# Reading a minibinder's interface with an HK97-gp10 family protein

The starting design is a 69-residue minibinder that lays a strand alongside a strand of its target, a putative phage morphogenesis protein of the HK97-gp10 family. All structures and binding effects here are computed, not measured.

Target sequence: MGFQTMGFEDLEKELNKIMDAEMIACKAVDAASPLLEETLKSEIKNTVTEEYSTGELAESIEATDAKMNGYGCFAAVRPTGDDEKGVRNGEKMAYMEYGTSKQYPKPVLRKAIKKSEKTCLEAMQKKYDEVTK

Starting binder: QSSRNNYIILYFYPNKVTGKKGFKVILARDVMERYEKVLEEGEIEEEELDDLEGEVKAVEDVLEEMEKD

Computed backbone of the complex, before any changes:
């Protein structure tokens, strides 16, 4: 009976290290997702469309909180909700990306990535390094 | 083809095969297109497969949450 607490304390220390690494990963992702959110909103607002307001679509763009999924940590930057006419903003995003019979494709997602990818990667790495010191 | 895969993911994970950690900024539709190609052809390195499975899981989690909204 006298040795049970030693194994438990060692396990607790290892679990705390794992939790710290996961928290650090999520903090790093959270440091970058607002940058991508603002870049995508800007690209959408700068895009001219024939049939709908880009302001509403841009306002619908939201970053999620960072989450673990059993493989790693992620956040998404995506359109949310419906517009005033009941059209899903995700469908409007697709109309912009692929075009319609009245509008050429306007690939704002790849543009947002191209403009911000390096900065987002640098922000994630910087935050990770700051927290792990 | 899904109109729901038009969004961006920021992702961090250790690769289970290599033990390396990485950050990615990825377009969800590219992930799902790659995944479908792998299912058709079956050609993928084990290192890439581990990354891809995590990316697909992230895309599916986002889609599930968007359906609840």
């Amino acid at each position: 009976m006298g040795f049970q607490t030693m194994g438990f304390e060692d396990l607790e220390k290892e679990l705390n290290k794992i939790m710290d690494a996961e928290m650090i990963a999520c903090k790093a992702v959270d440091a970058a997702s607002p940058l991508l959110e603002e870049t995508l909103k800007s690209e959408i607002k700068n895009t001219v469309t024939e049939e709908y307001s880009t302001g509403e679509l841009a306002e619908s763009i939201e970053a999620t909180d960072a989450k673990m999924n059993g493989y790693g940590c992620f956040a998404a930057v995506r359109p949310t909700g419906d517009d005033e006419k009941g059209v899903r903003n995700g469908e409007k995003m697709a109309y912009m990306e692929y075009g319609t019979s009245k509008q050429y494709p306007k690939p704002v997602l790849r543009k947002a990535i191209k403009k911000s990818e390096k900065t987002c990667l640098e922000a994630m790495q910087k935050k990770y390094d700051e927290v792990t010191k | 083809q899904s109109s729901r895969n038009n969004y961006i993911i920021l992702y961090f994970y250790p690769n289970k095969v290599t033990g390396k950690k990485g950050f990615k900024v990825i377009l969800a539709r590219d992930v799902m297109e790659r995944y479908e190609k792998v299912l058709e052809e079956g050609e993928i390195e084990e290192e890439e497969l581990d990354d891809l499975e995590g990316e697909v899981k992230a895309v599916e989690d986002v889609l599930e949450e968007m359906e609840k909204d």

In the binder's first strand, Ile8, Leu10 and Phe12 make backbone hydrogen bonds with target Val77, Ala75 and Cys73, respectively. Their side chains rest against the target's helices, as do Phe23, Val25 and Leu27 from the binder's second strand. The binder's first helix forms salt bridges with target Glu97 and Arg110, while its second helix covers target Tyr71, Phe74 and Ala76.

Each round makes one or more swaps in the current lead, the best design so far, and is judged against it.

## Around target Phe74 and the binder's second helix

Round 1 tries Y11F, and predicted binding is essentially unaffected. In the first strand, binder Tyr11 lies against target Gly72, Cys73 and Phe74, whereas Phe11 meets Tyr71, Gly72 and Phe74. The ring covers much the same patch without its hydroxyl, which suggests that the hydroxyl adds little. The starting design remains the current lead.

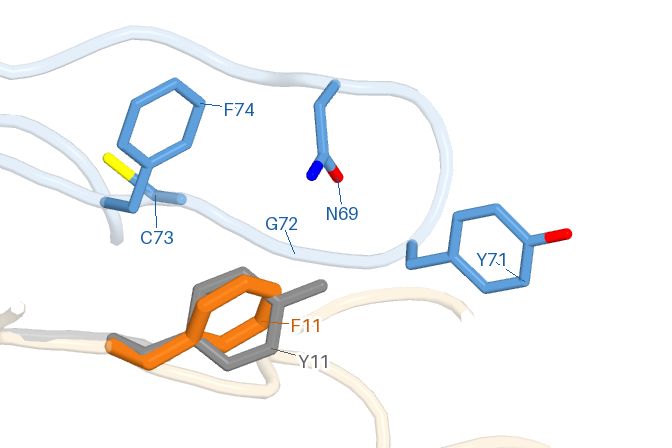
Y11F beside target Asn69, Tyr71, Gly72, Cys73 and Phe74, with the old side chain gray, the new one orange and target residues blue. These views use one predicted model apiece and draw its polar contacts as dashes; the description keeps to bonds found in a majority of the models.

Round 2 brings E65D, and the computed verdict is an equivalent binder. On the second helix, both Glu65 and the shorter Asp65 form a salt bridge with target Lys67. Lysine's flexibility probably accommodates either length. The swap is not kept.

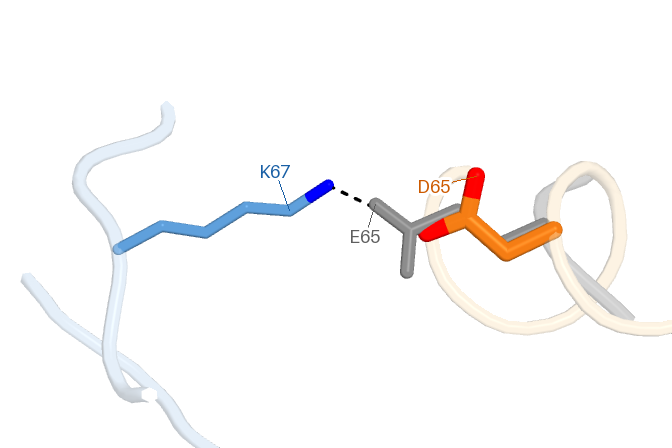
E65D with target Lys67.

With D61G, in round 3, the binder is expected to bind less tightly. Asp61, on the second helix, leans on target Phe74, but glycine has no side chain and holds no steady contact. Farther off, binder Arg29 loses its salt bridge to target Glu97. The lost cover over Phe74 is a plausible cause, as is glycine's tendency to destabilize helices. Asp61 stays.

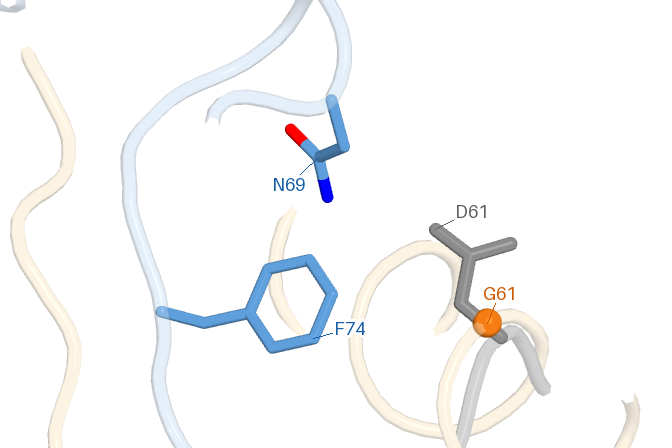
D61G with target Asn69 and Phe74.

In round 4, the A58R variant's predicted affinity sinks below that of the current lead. Binder Ala58 fits its methyl group against target Phe74, whereas Arg58 reaches target Tyr71 instead. Its neighbours on the second helix shift too, with Glu53 leaving target Tyr71 and Lys57 no longer resting on target Asn69. Arginine seems too bulky for the space where this helix meets the target, and the swap is dropped.

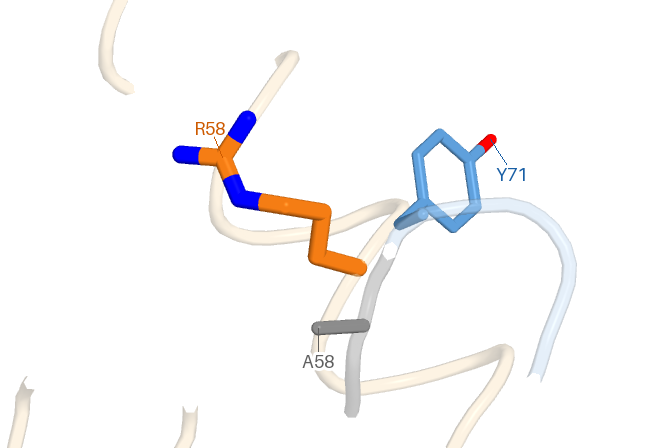
A58R with target Tyr71, the old binder overlaid on the new pose.

Round 5 evaluates M66E, which is modelled to bind about as strongly as the current lead. Near the end of the second helix, Met66 lies along target Arg78, and Glu66 turns that contact into a salt bridge. Binder Arg29 meanwhile loses its bridge to target Glu97. The changes may offset each other, or the new pair may barely repay the cost of shedding water. Met66 stays.

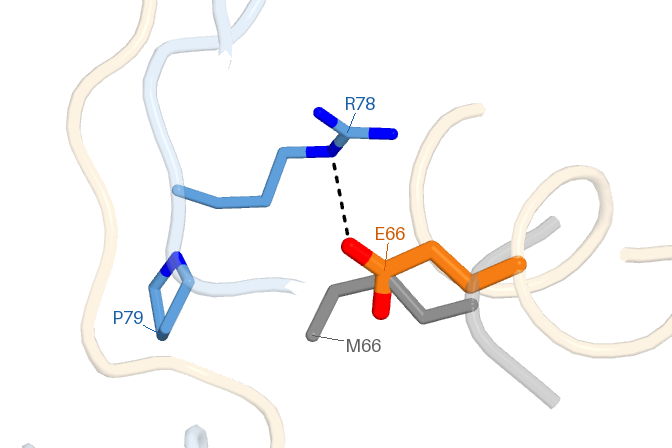
M66E with target Arg78 and Pro79.

## The edges near target Tyr98 and Tyr71

In round 6, the predicted effect of S3F on binding is neutral. Ser3, in the binder's opening loop, only grazes target Gly90 and Ala94, while Phe3 settles against Ala94 and Tyr98. A ring suits those surfaces, but pinning down a flexible terminus may cost as much as the contact returns. The current lead is unchanged.

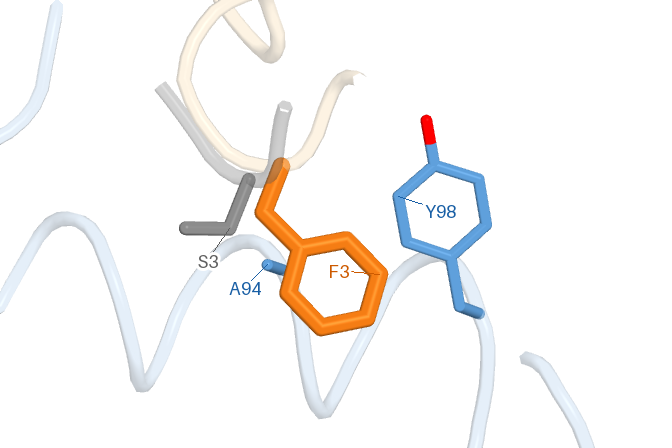
S3F with target Ala94 and Tyr98.

Round 7 tries R29Y+E53I, and computed binding holds steady. On the first helix, Arg29 pairs with target Glu97 and touches Tyr98, but also sits near the positive charge of target Arg110. Tyr29 keeps only the Tyr98 contact, so losing both an attraction and a repulsion may even out. On the second helix, Ile53 meets target Tyr71 as Glu53 does. Neither swap is kept.

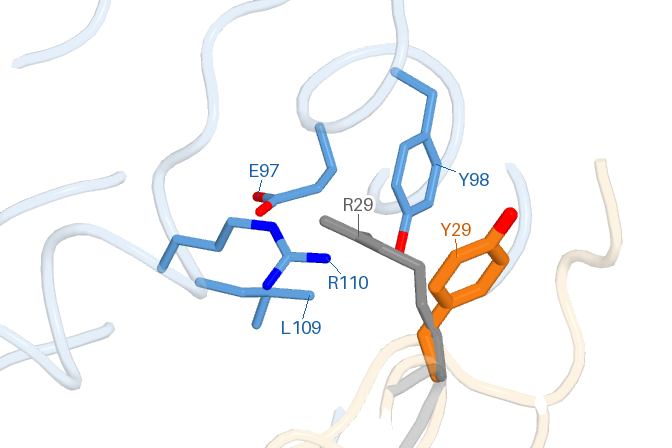
R29Y with target Glu97, Tyr98, Leu109 and Arg110.

## The binder's second strand and the surrounding contacts

Round 8 brings F23V+E53R, and the predicted verdict is a comparable binder. On the second strand, Phe23 spans target Ala28, Met124, Gln125 and Tyr128, while the smaller Val23 finds Leu121 and Met124. Binder Arg53 preserves the contact with target Tyr71, and binder Tyr11 gains a hydrogen bond to the backbone of target Gly72. The ring at position 23 looks dispensable, although the other changes could mask a cost. The pair is set aside.

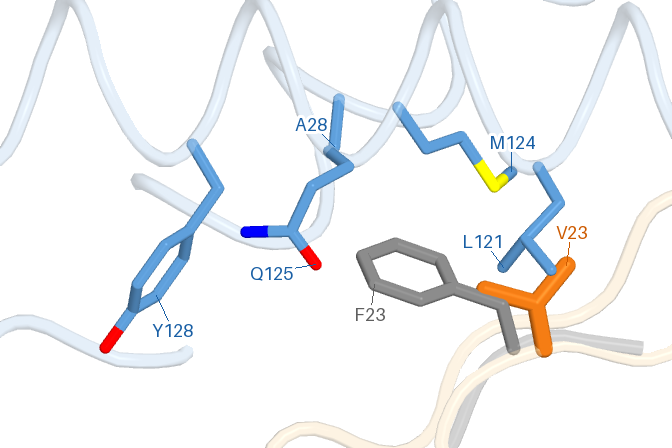
F23V with target Ala28, Leu121, Met124, Gln125 and Tyr128.

With V62I, in round 9, the binder is expected to bind about as tightly as before. Val62 and Ile62 both sit on the second helix against target Phe74 and Ala76. Either branched hydrocarbon suits this nonpolar patch, and the extra carbon apparently adds little. Val62 stays.

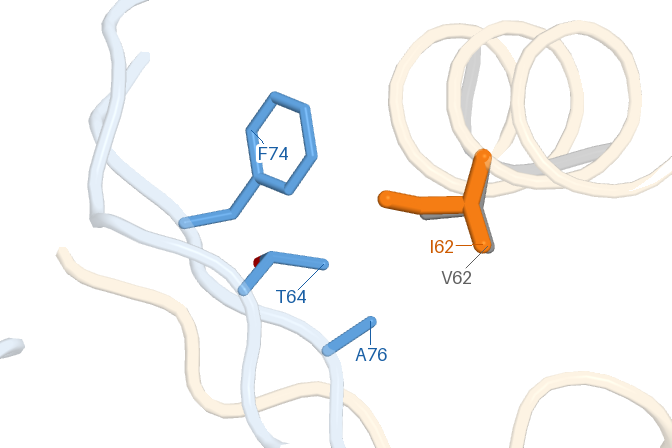
V62I with target Thr64, Phe74 and Ala76.

In round 10, the F23R+D30E variant's predicted affinity stays level with the current lead. Binder Arg23 gives up the ring's contacts with target Ala28 and Tyr128, but still lies along Met124 and Gln125, and it hydrogen bonds to Gln125 and the backbone of target Leu121. Its hydrocarbon stem and polar tip may together stand in for the ring. On the first helix, Glu30 retains Asp30's salt bridge to target Arg110. Neither swap carries forward.

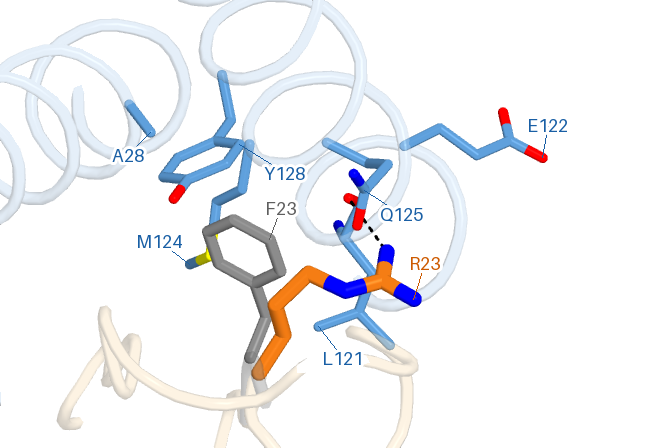
F23R with target Ala28, Leu121, Glu122, Met124, Gln125 and Tyr128.

Round 11 evaluates S3M+F23L, which is modelled to bind about as strongly as the current lead. Binder Met3 replaces serine's glancing touch with contacts to target Ala94 and Tyr98, as Phe3 does. Binder Leu23 trades the ring's broad footprint for target Leu121 and Met124, as Val23 does. Both positions appear tolerant, and the current lead stands.

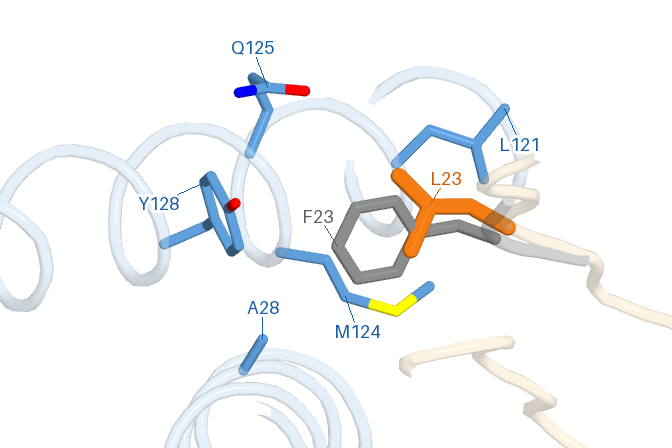
F23L with target Ala28, Leu121, Met124, Gln125 and Tyr128.

In round 12, the computed effect of K24L on binding is neutral. Lysine and leucine alike only brush target Leu121 and Met124. Side chains alternate faces along a strand, so with binder Phe23 and Val25 facing the target, position 24 probably points mostly away. Lys24 stays.

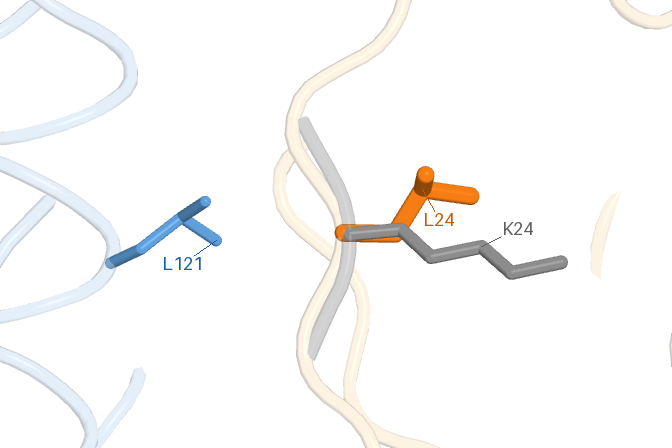
K24L with target Leu121.

## The binder's second helix and opening loop

Round 13 tries E53S, and predicted binding is essentially unchanged. Binder Ser53 touches target Tyr71, just as glutamate, isoleucine and arginine do at this position. A contact that survives such varied size and charge probably asks for no particular chemistry. The swap is not kept.

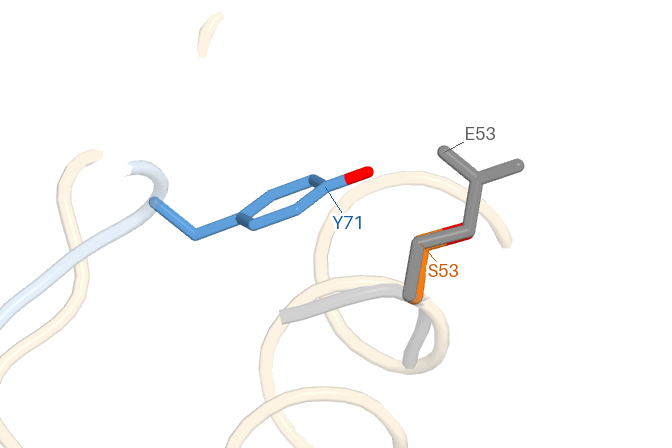
E53S with target Tyr71.

Round 14 brings N6D, and the modelled verdict is an equivalent binder. In the opening loop, Asn6 rests against target Glu97, Tyr98 and Leu109. Asp6 instead touches target Ala94 and Tyr98 and hydrogen bonds to the latter, while binder Arg29 loses its salt bridge to target Glu97. The new acid may be avoiding Glu97's negative charge and finding a comparable arrangement nearby. Asn6 stays.

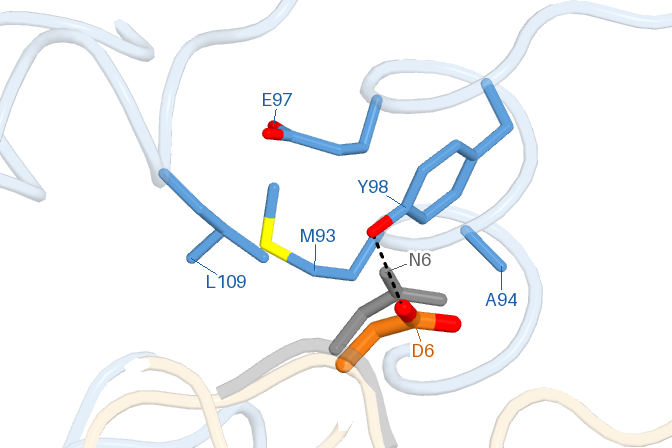
N6D with target Met93, Ala94, Glu97, Tyr98 and Leu109.

With E60K+D61E, in round 15, the binder is expected to bind more tightly. Both swaps lie on the second helix, where position 60 has no steady target contact before or after. Glu61 keeps Asp61's contact with target Phe74 and also reaches target Lys67, lying against it and forming a salt bridge. Along the same helix, Lys57 gains a hydrogen bond to the backbone of target Asn69, and Met66 meets target Pro79.

Glutamate's longer reach is a reasonable explanation, and it fits the predicted loss with glycine here. However, Lys60 could help by changing the helix's stability or charge, and no variant separates the swaps. Both carry forward in the new current lead.

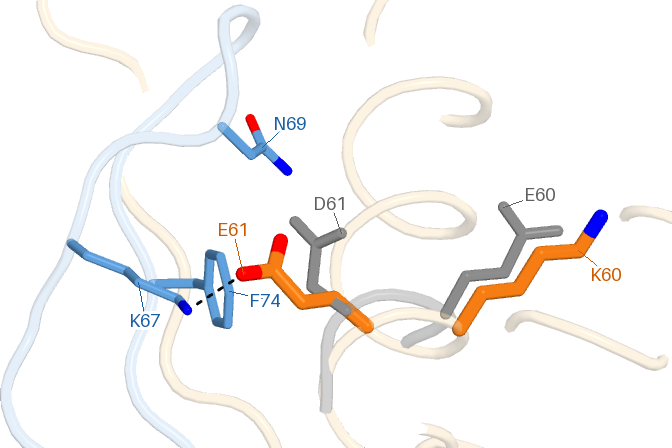
E60K+D61E with target Lys67, Asn69 and Phe74.

## The binder's first strand

In round 16, the P14R variant's predicted affinity rises above that of the current lead. In the first strand, Pro14 only skims target Tyr71 and Gly72, whereas Arg14 lies against Ile18 on a target helix. Binder Leu10, Phe12 and Phe23 gain contacts with target Val29, Glu22 and Ala25, respectively, although Leu10 leaves target Cys120.

Arg14 makes no salt bridge, so its long stem may matter more than its charge. Removing proline, which constrains the backbone and fits poorly in strands, may also let the binder settle against the target's helices. The swap is kept.

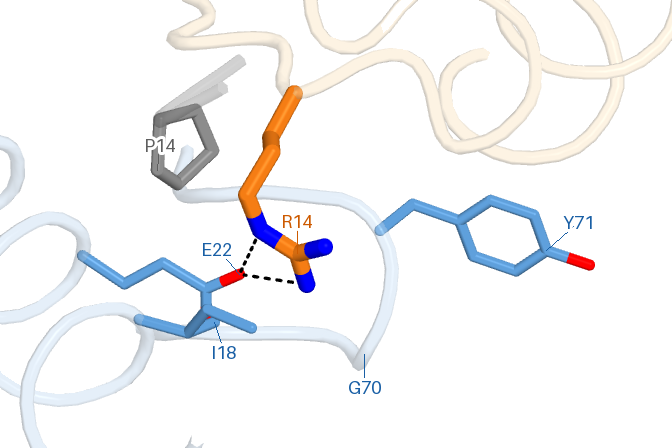
P14R with target Ile18, Glu22, Gly70 and Tyr71, the old binder overlaid on the new pose.

## The whole interface

The best design overall carries P14R+E60K+D61E. It is predicted to bind far better than the starting design, and its interface is modelled with confidence.

Final binder: QSSRNNYIILYFYRNKVTGKKGFKVILARDVMERYEKVLEEGEIEEEELDDLEGEVKAVKEVLEEMEKD

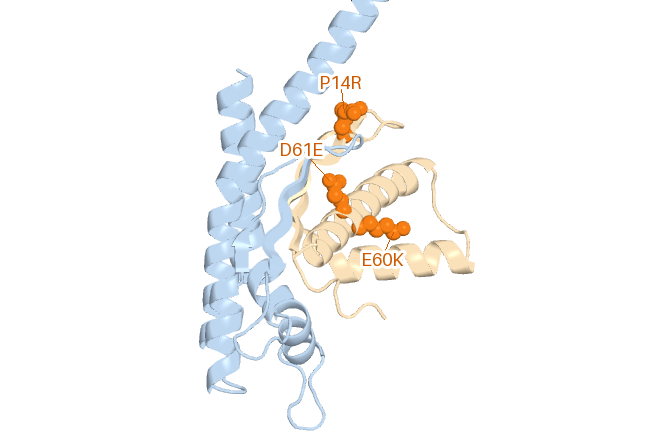
The final complex, with the target pale blue, the binder pale orange and side chains that differ from the start as orange spheres.

The predictions favor a binder that pairs its backbone with target Cys73, Ala75 and Val77 and sets hydrophobic side chains against the adjoining helices. Binder Ile8, Leu10, Phe12, Val25 and Leu27 supply that surface, although their importance is inferred from contacts, since no round changes them. At binder position 14, arginine reaching target Ile18 is favored over proline.

On the second helix, the favored arrangement surrounds target Phe74 with a small alanine at 58, valine or isoleucine at 62, and glutamate at 61, tested only together with Lys60. Glu61 and either acid at binder position 65 pair with target Lys67. Binder positions 3, 23 and 53 accept varied chemistry, and extra hydrophobic surface at 3 or 24 brings no clear predicted gain. What the predictions discourage lies beside target Phe74: glycine at binder position 61, and a bulky arginine at 58.